Scientist: The target is a DUF192 domain-containing protein: MILNKTKNIVITAEMRVCRSIPSKLRGLMFSRKITDTGLVFVFDKAERRGLHMLFVFFPIDLVFLDNRKRIIEIKEHFLPFTVYYPREKAKYVLELPDGAVKRSGTEIGDFIMF

The starting minibinder is: VVFEMSDGTLRLSVWLPLDGREVEFLLEYPLAPDPDRLRETRLTITEVATGRRVSAAEFARLLLARFEAGDPIKIRIN

Predicted complex (target, then binder):
């Protein structure tokens, strides 16, 4: 489960944790559209890391977290076949169903639990 | 999908079986060293045999159709 702790609302009921290099490279490539599953990318330290939607065929929302799992950056409606360069250094990155940020009222500064 | 920031260009060759032939597309993604300069960096897609630029939307339709059909899709990072 991915929970917005600050707003006390479930963002997604299911989650998939991507810790290994192969899982991070695969991500959502060639996957069916996610509807109630979020991906949690876990890194050893916070860095600015680009994301690409190569071979992802549906839009998603991105949420960037610091080491305390506080939201420091959001990109809604991240389109297929584009690249996003975050401004902030993140320890965790969430790939969420398109519109999940808006539907949950999730904002920068909120704390996530997963 | 997450990747490390880089100064180079990500280049991929993708071969799609179209009309009984394997057609090569070159996908190029400039990896900018200064992401605060906007702009969504656009993927560039070229049909190799003709040099014709192909839109991301058209390429996505071709690729998805072949993927859904279960056709083999060959990919090489250059």
């Amino acid at each position: 489960m991915i929970l917005n702790k600050t707003k006390n609302i479930v963002i997604t009921a299911e989650m998939r944790v991507c810790r290994s290099i192969p899982s991070k490279l695969r991500g959502l490539m060639f996957s069916r559209k996610i509807t109630d599953t979020g991906l949690v990318f876990v890194f050893d330290k916070a860095e600015r890391r680009g994301l690409h939607m190569l071979f992802v065929f549906f839009p998603i929302d991105l949420v960037f977290l610091d080491n305390r799992k506080r939201i420091i950056e959001i990109k809604e409606h991240f389109l297929p076949f584009t690249v996003y360069y975050p401004r902030e250094k993140a320890k965790y990155v969430l790939e969420l169903p398109d519109g999940a940020v808006k539907r949950s009222g999730t904002e920068i500064g909120d704390f996530i639990m997963f | 999908v997450v990747f490390e920031m880089s100064d180079g260009t990500l280049r991929l060759s993708v071969w799609l079986p179209l009309d009984g032939r394997e057609v090569e597309f070159l996908l190029e993604y400039p990896l900018a060293p200064d992401p605060d300069r906007l702009r969504e960096t656009r993927l560039t897609i070229t049909e190799v045999a003709t040099g014709r630029r192909v839109s991301a939307a058209e390429f996505a339709r071709l690729l998805l159709a072949r993927f859904e059909a279960g056709d083999p899709i060959k990919i090489r990072i250059n």

All structures and binding outcomes here are computed, not measured.

The binder's Leu27 only grazes target Leu54. With leucine 27 to tyrosine, does it hold on as well?

Colleague: No, it is predicted to hold on less well, so the start remains the incumbent. No reliable bound arrangement emerges; perhaps the larger ring does not fit.

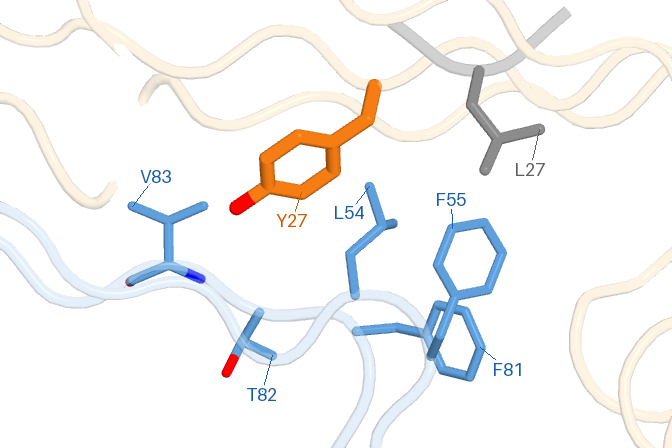
Leucine 27 to tyrosine, overlaid on the earlier pose, with the old side chain gray, the new orange, and target Leu54, Phe55 and Phe81 blue. In every panel, a dashed line is a polar contact in that particular model; the text follows the consensus of the predictions, so the two can differ.

Scientist: In a binder loop, Glu4 lies near the like-charged target Glu47, and Met5 touches target Arg49 and Tyr85. How does glutamate 4 to aspartate plus methionine 5 to lysine rank?

Colleague: The incumbent is predicted to bind more strongly. The mutant cannot be placed with confidence. Lysine might repel target Arg49, but either mutation could be responsible.

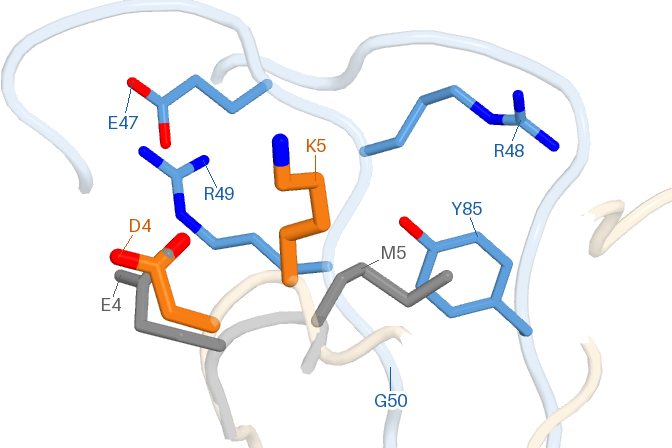
Glutamate 4 to aspartate and methionine 5 to lysine, near target Glu47, Arg49 and Tyr85.

Scientist: Binder Val2 contacts target Phe41, Phe43, Arg49 and Leu51, while binder Leu63 meets target Phe55, Phe57 and Phe81. Predict the consequence of valine 2 to leucine with leucine 63 to isoleucine.

Colleague: No change in engagement is expected, so neither is kept. Leu2 touches target Lys24, Phe43 and Arg49, and Ile63 trades target Phe81 for Phe30. Gains may offset losses.

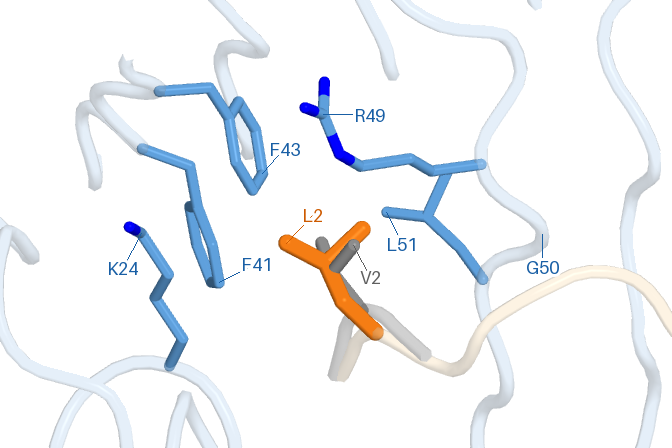
Valine 2 to leucine, beside target Lys24, Phe41, Phe43 and Arg49.

Scientist: Arg42, on a binder strand, brushes target Thr82. Does the arginine 42 to proline mutant hold on as well?

Colleague: Yes, and far better in the prediction; it becomes the incumbent. Proline only skims target Phe81 and Thr82, but binder Pro33 gains target Tyr85 and binder Leu43 gains Thr82, while binder Val1 loses its hydrogen bond to target Glu95. Proline restricts the backbone, so it may position its neighbours favorably.

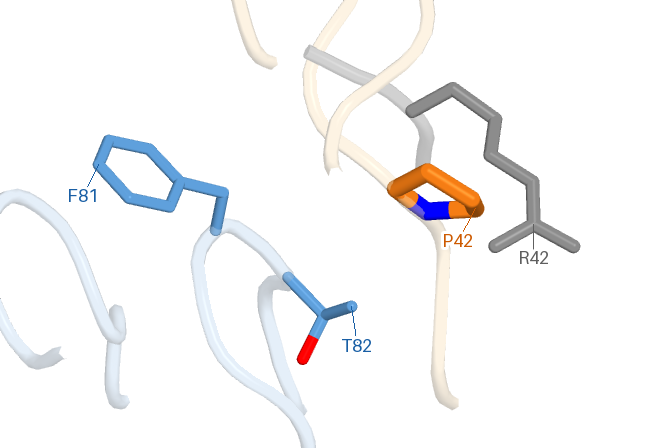
Arginine 42 to proline, beside target Phe81 and Thr82.

Scientist: The backbone of binder Pro30 hydrogen-bonds to target Tyr85. Rank proline 30 to methionine against the incumbent.

Colleague: The incumbent is predicted to bind far more strongly. The mutant's placement is uncertain; losing proline's rigidity may loosen this strand.

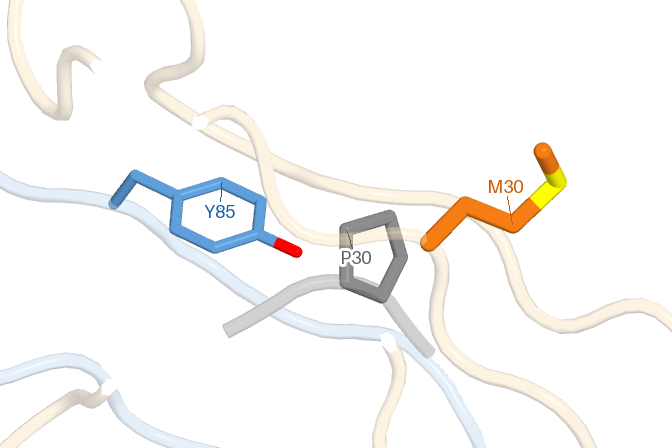
Proline 30 to methionine, overlaid on the earlier pose near target Tyr85.

Scientist: Binder Val1 rests against target Leu25, Met29 and His52, pairing backbones with His52. What follows from valine 1 to glycine?

Colleague: Much stronger predicted engagement, making this the incumbent. Gly1 keeps the pairing and adds a backbone hydrogen bond to target Glu95. Binder Val2 leaves target Leu51 but now touches target Lys24 and bonds to its backbone. Removing the side chain probably lets the strand settle more closely.

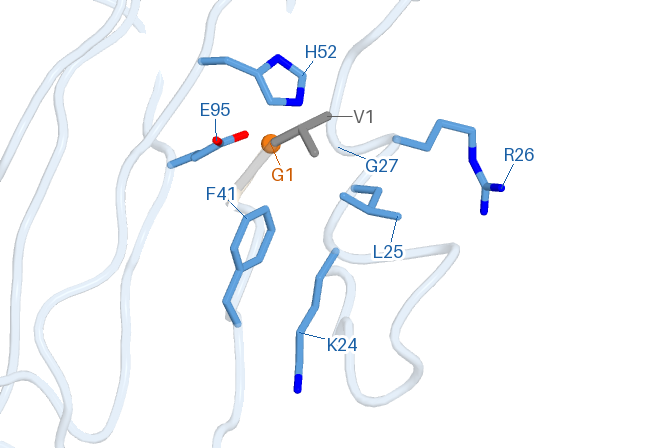
Valine 1 to glycine, among target Lys24, Leu25, His52 and Glu95.

Scientist: Phe67, on the binder's helix, contacts target Phe30. Does phenylalanine 67 to tryptophan preserve the hold?

Colleague: Yes, the modelled hold is about equal, and the incumbent stays. Tryptophan also reaches target Phe57, apparently without benefit.

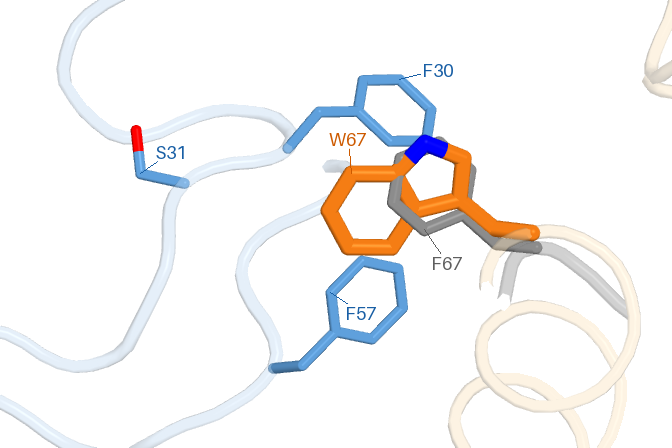
Phenylalanine 67 to tryptophan, near target Phe30 and Phe57.

Scientist: Binder Met5 now lies against target Arg48, Arg49, Gly50 and Tyr85. Which is stronger, methionine 5 to tyrosine or the incumbent?

Colleague: Neither; the predictions look equivalent, so methionine stays. Tyrosine touches the same residues, while binder Glu4 gains target Arg49 and binder Ala56 gains target Phe81. Either side chain seems able to cover this patch.

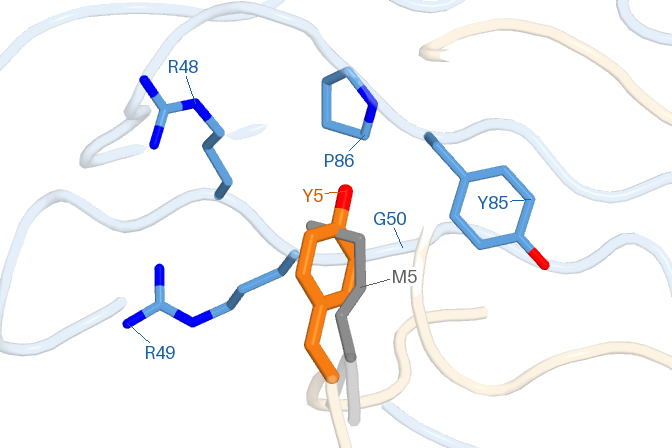
Methionine 5 to tyrosine, beside target Arg48, Arg49 and Tyr85.

Scientist: Binder Leu63 sits among target Phe55, Phe57 and Phe81. Predict the effect of leucine 63 to isoleucine alone.

Colleague: Much weaker engagement is expected. Isoleucine loses target Phe81, as does binder Leu27, and binder Tyr29 and Glu40 lose target Leu54 and Thr82, respectively. Branching nearer the backbone may fit this aromatic cluster poorly. The earlier double mutant tolerated it, so the cost seems to depend on the surrounding sequence.

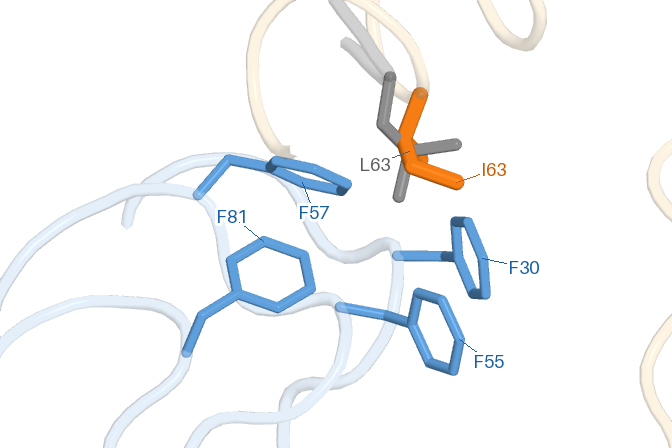
Leucine 63 to isoleucine, among target Phe30, Phe55, Phe57 and Phe81.

Scientist: Binder Gly1 bonds to target His52 and Glu95, and binder Met5 covers the patch around target Arg49. With glycine 1 to glutamine and methionine 5 to tryptophan, is the hold as good?

Colleague: No, it is predicted to be far weaker. Gln1 keeps its bonds and adds contacts including target Arg26 and Val56, but Trp5 finds no stable partner. Binder Val2 loses its packing against target Lys24, and binder Phe3 loses target Tyr85. Added bulk at either position could displace the strand.

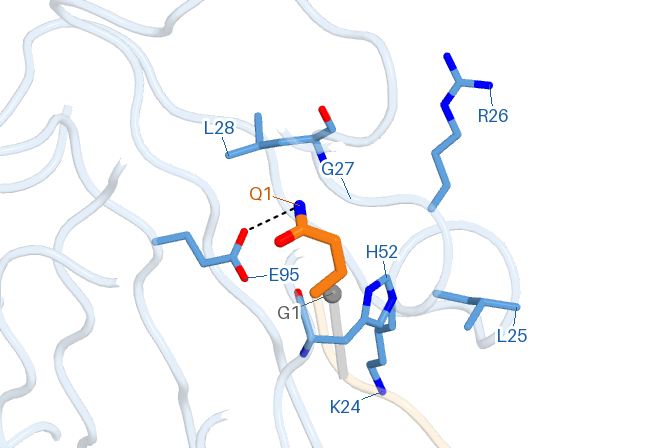
Glycine 1 to glutamine, near target Arg26, His52 and Glu95.

Scientist: Starting from those same Gly1 backbone bonds, how does glycine 1 to tyrosine rank?

Colleague: The incumbent's computed binding is far stronger. Tyrosine leans on target Leu25 and His52, but the bond to target Glu95 disappears, along with binder Val2's pairing with target Lys24. The ring probably pushes the strand out, and a new salt bridge from binder Asp36 to target Arg87 does not compensate.

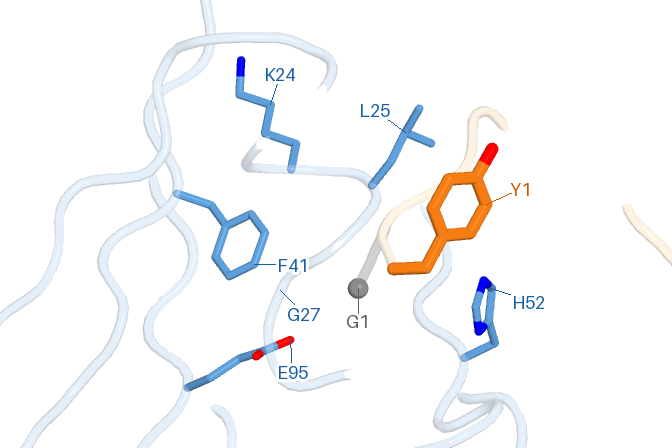
Glycine 1 to tyrosine, near target Lys24, Leu25, His52 and Glu95.

Scientist: Leu12, on a binder strand, nestles against target Leu54 and Phe55. What should leucine 12 to tyrosine do?

Colleague: Predicted engagement drops sharply. Tyrosine keeps both partners, yet binder Leu27 loses target Phe81, and binder Glu40 loses packing against target Lys75 and Thr82. A bigger, more polar group may wedge the surfaces apart.

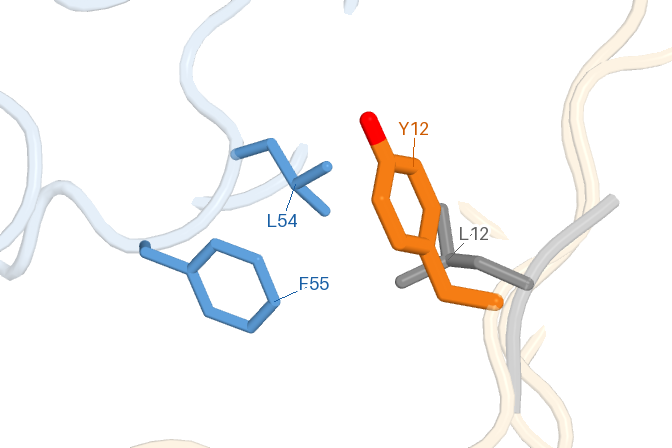
Leucine 12 to tyrosine, against target Leu54 and Phe55.

Scientist: Ala32, in a binder loop, hardly reaches target Tyr85. Does the alanine 32 to arginine mutant hold on as well?

Colleague: Yes, just as well by prediction, and the incumbent stays. Arginine also only grazes Tyr85, suggesting this side chain contributes little.

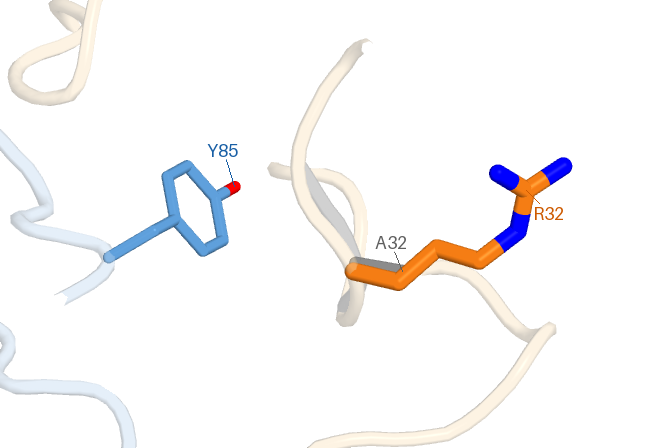
Alanine 32 to arginine, near target Tyr85.

Scientist: Binder Tyr29 contacts target Leu54 and Val83, and binder Ala60, on the helix, touches target Phe81. Rank tyrosine 29 to methionine with alanine 60 to asparagine.

Colleague: The mutant appears stronger in the prediction and becomes the incumbent. Both positions keep their partners. Met29 adds target His52, while Asn60 adds target Phe57 and Pro80 and hydrogen-bonds to the Phe57 backbone. Flexible packing and the new bond may both help, but their effects cannot be separated.

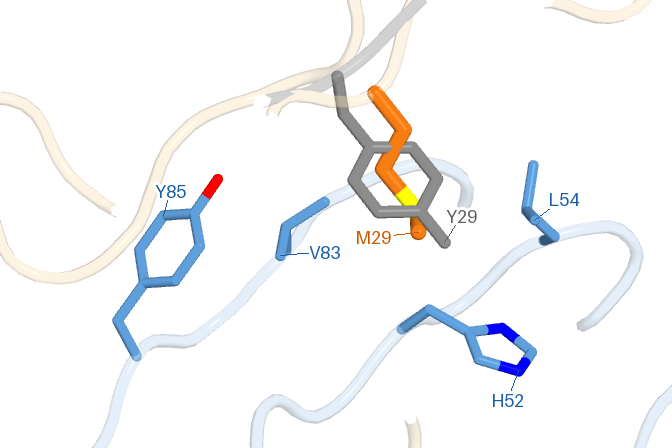
Tyrosine 29 to methionine, beside target His52, Leu54 and Val83.

Scientist: Binder Met29 now touches target His52, Leu54 and Val83, and binder Ala56 meets target Phe81. Predict the consequence of methionine 29 to glutamate with alanine 56 to leucine.

Colleague: Far weaker engagement is expected. Glu29 hydrogen-bonds to target Tyr85 but abandons His52 and Leu54, while Leu56 keeps Phe81. Binder Pro30 and Asn60 lose their hydrogen bonds to the target. A charge on this largely nonpolar patch is a plausible cause, though the leucine may contribute.

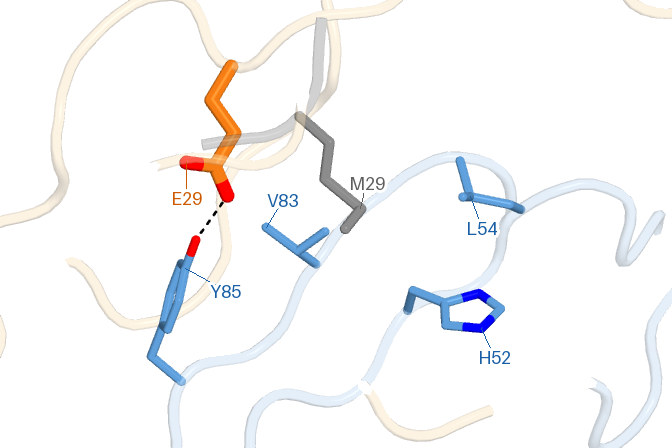
Methionine 29 to glutamate, beside target His52, Leu54, Val83 and Tyr85.

Scientist: Binder Gly1 bonds to target His52 and Glu95; binder Glu40 touches target Thr82 and forms a salt bridge with target Lys75. Does glycine 1 to lysine plus glutamate 40 to glutamine hold on as well?

Colleague: No, the modelled hold is weaker. Lys1 gains a salt bridge with Glu95, but binder Val2 loses target Lys24. Gln40 exchanges its salt bridge for hydrogen bonds to target Thr82 and the Leu79 backbone. Either trade could be unfavorable.

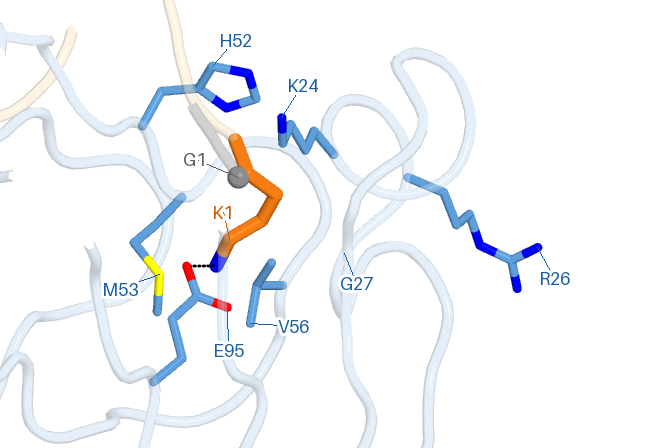
Glycine 1 to lysine, near target Lys24, His52, Val56 and Glu95.

Scientist: Which design ranks best overall?

Colleague: The one combining valine 1 to glycine, tyrosine 29 to methionine, arginine 42 to proline and alanine 60 to asparagine. It is predicted to bind far better than the start, with a confidently modelled interface.

Its sequence is: GVFEMSDGTLRLSVWLPLDGREVEFLLEMPLAPDPDRLRETPLTITEVATGRRVSAAEFNRLLLARFEAGDPIKIRIN

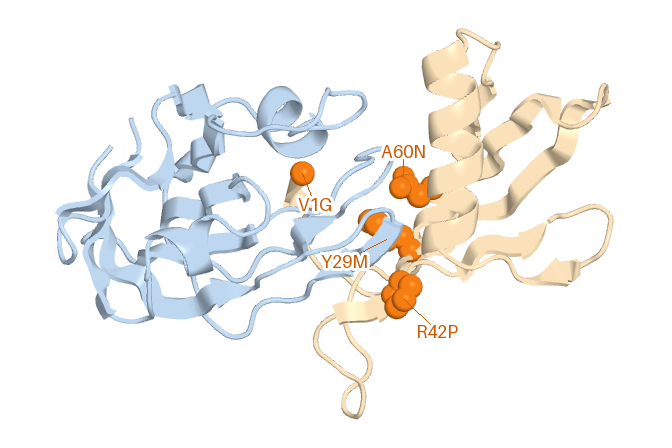
The final complex, with the target pale blue, the binder pale orange and side chains that differ from the start as orange spheres.

Scientist: What does this target want from a binder?

Colleague: The predictions favor backbone pairing in two stretches: binder residues 1 to 3 with target His52, Lys24 and Gly50, and binder Arg39, Thr41 and Leu43 with target Tyr85, Val83 and Phe81. They prefer glycine at binder position 1 and proline at 30 and 42, probably for backbone shape.

They also favor nonpolar side chains fitted to target Leu54, Phe55, Phe57 and Phe81, notably binder Leu12, Leu27 and Leu63, with Met29 and the hydrogen-bonding Asn60 favored as a pair. The binder tolerates tyrosine at 5, arginine at 32 and tryptophan at 67. The predictions argue against bulk at 1, tyrosine at 12 or 27, and isoleucine alone at 63. Less certainly, since these come from double mutants, they discourage charge at 5 or 29 and giving up the Glu40 salt bridge to target Lys75.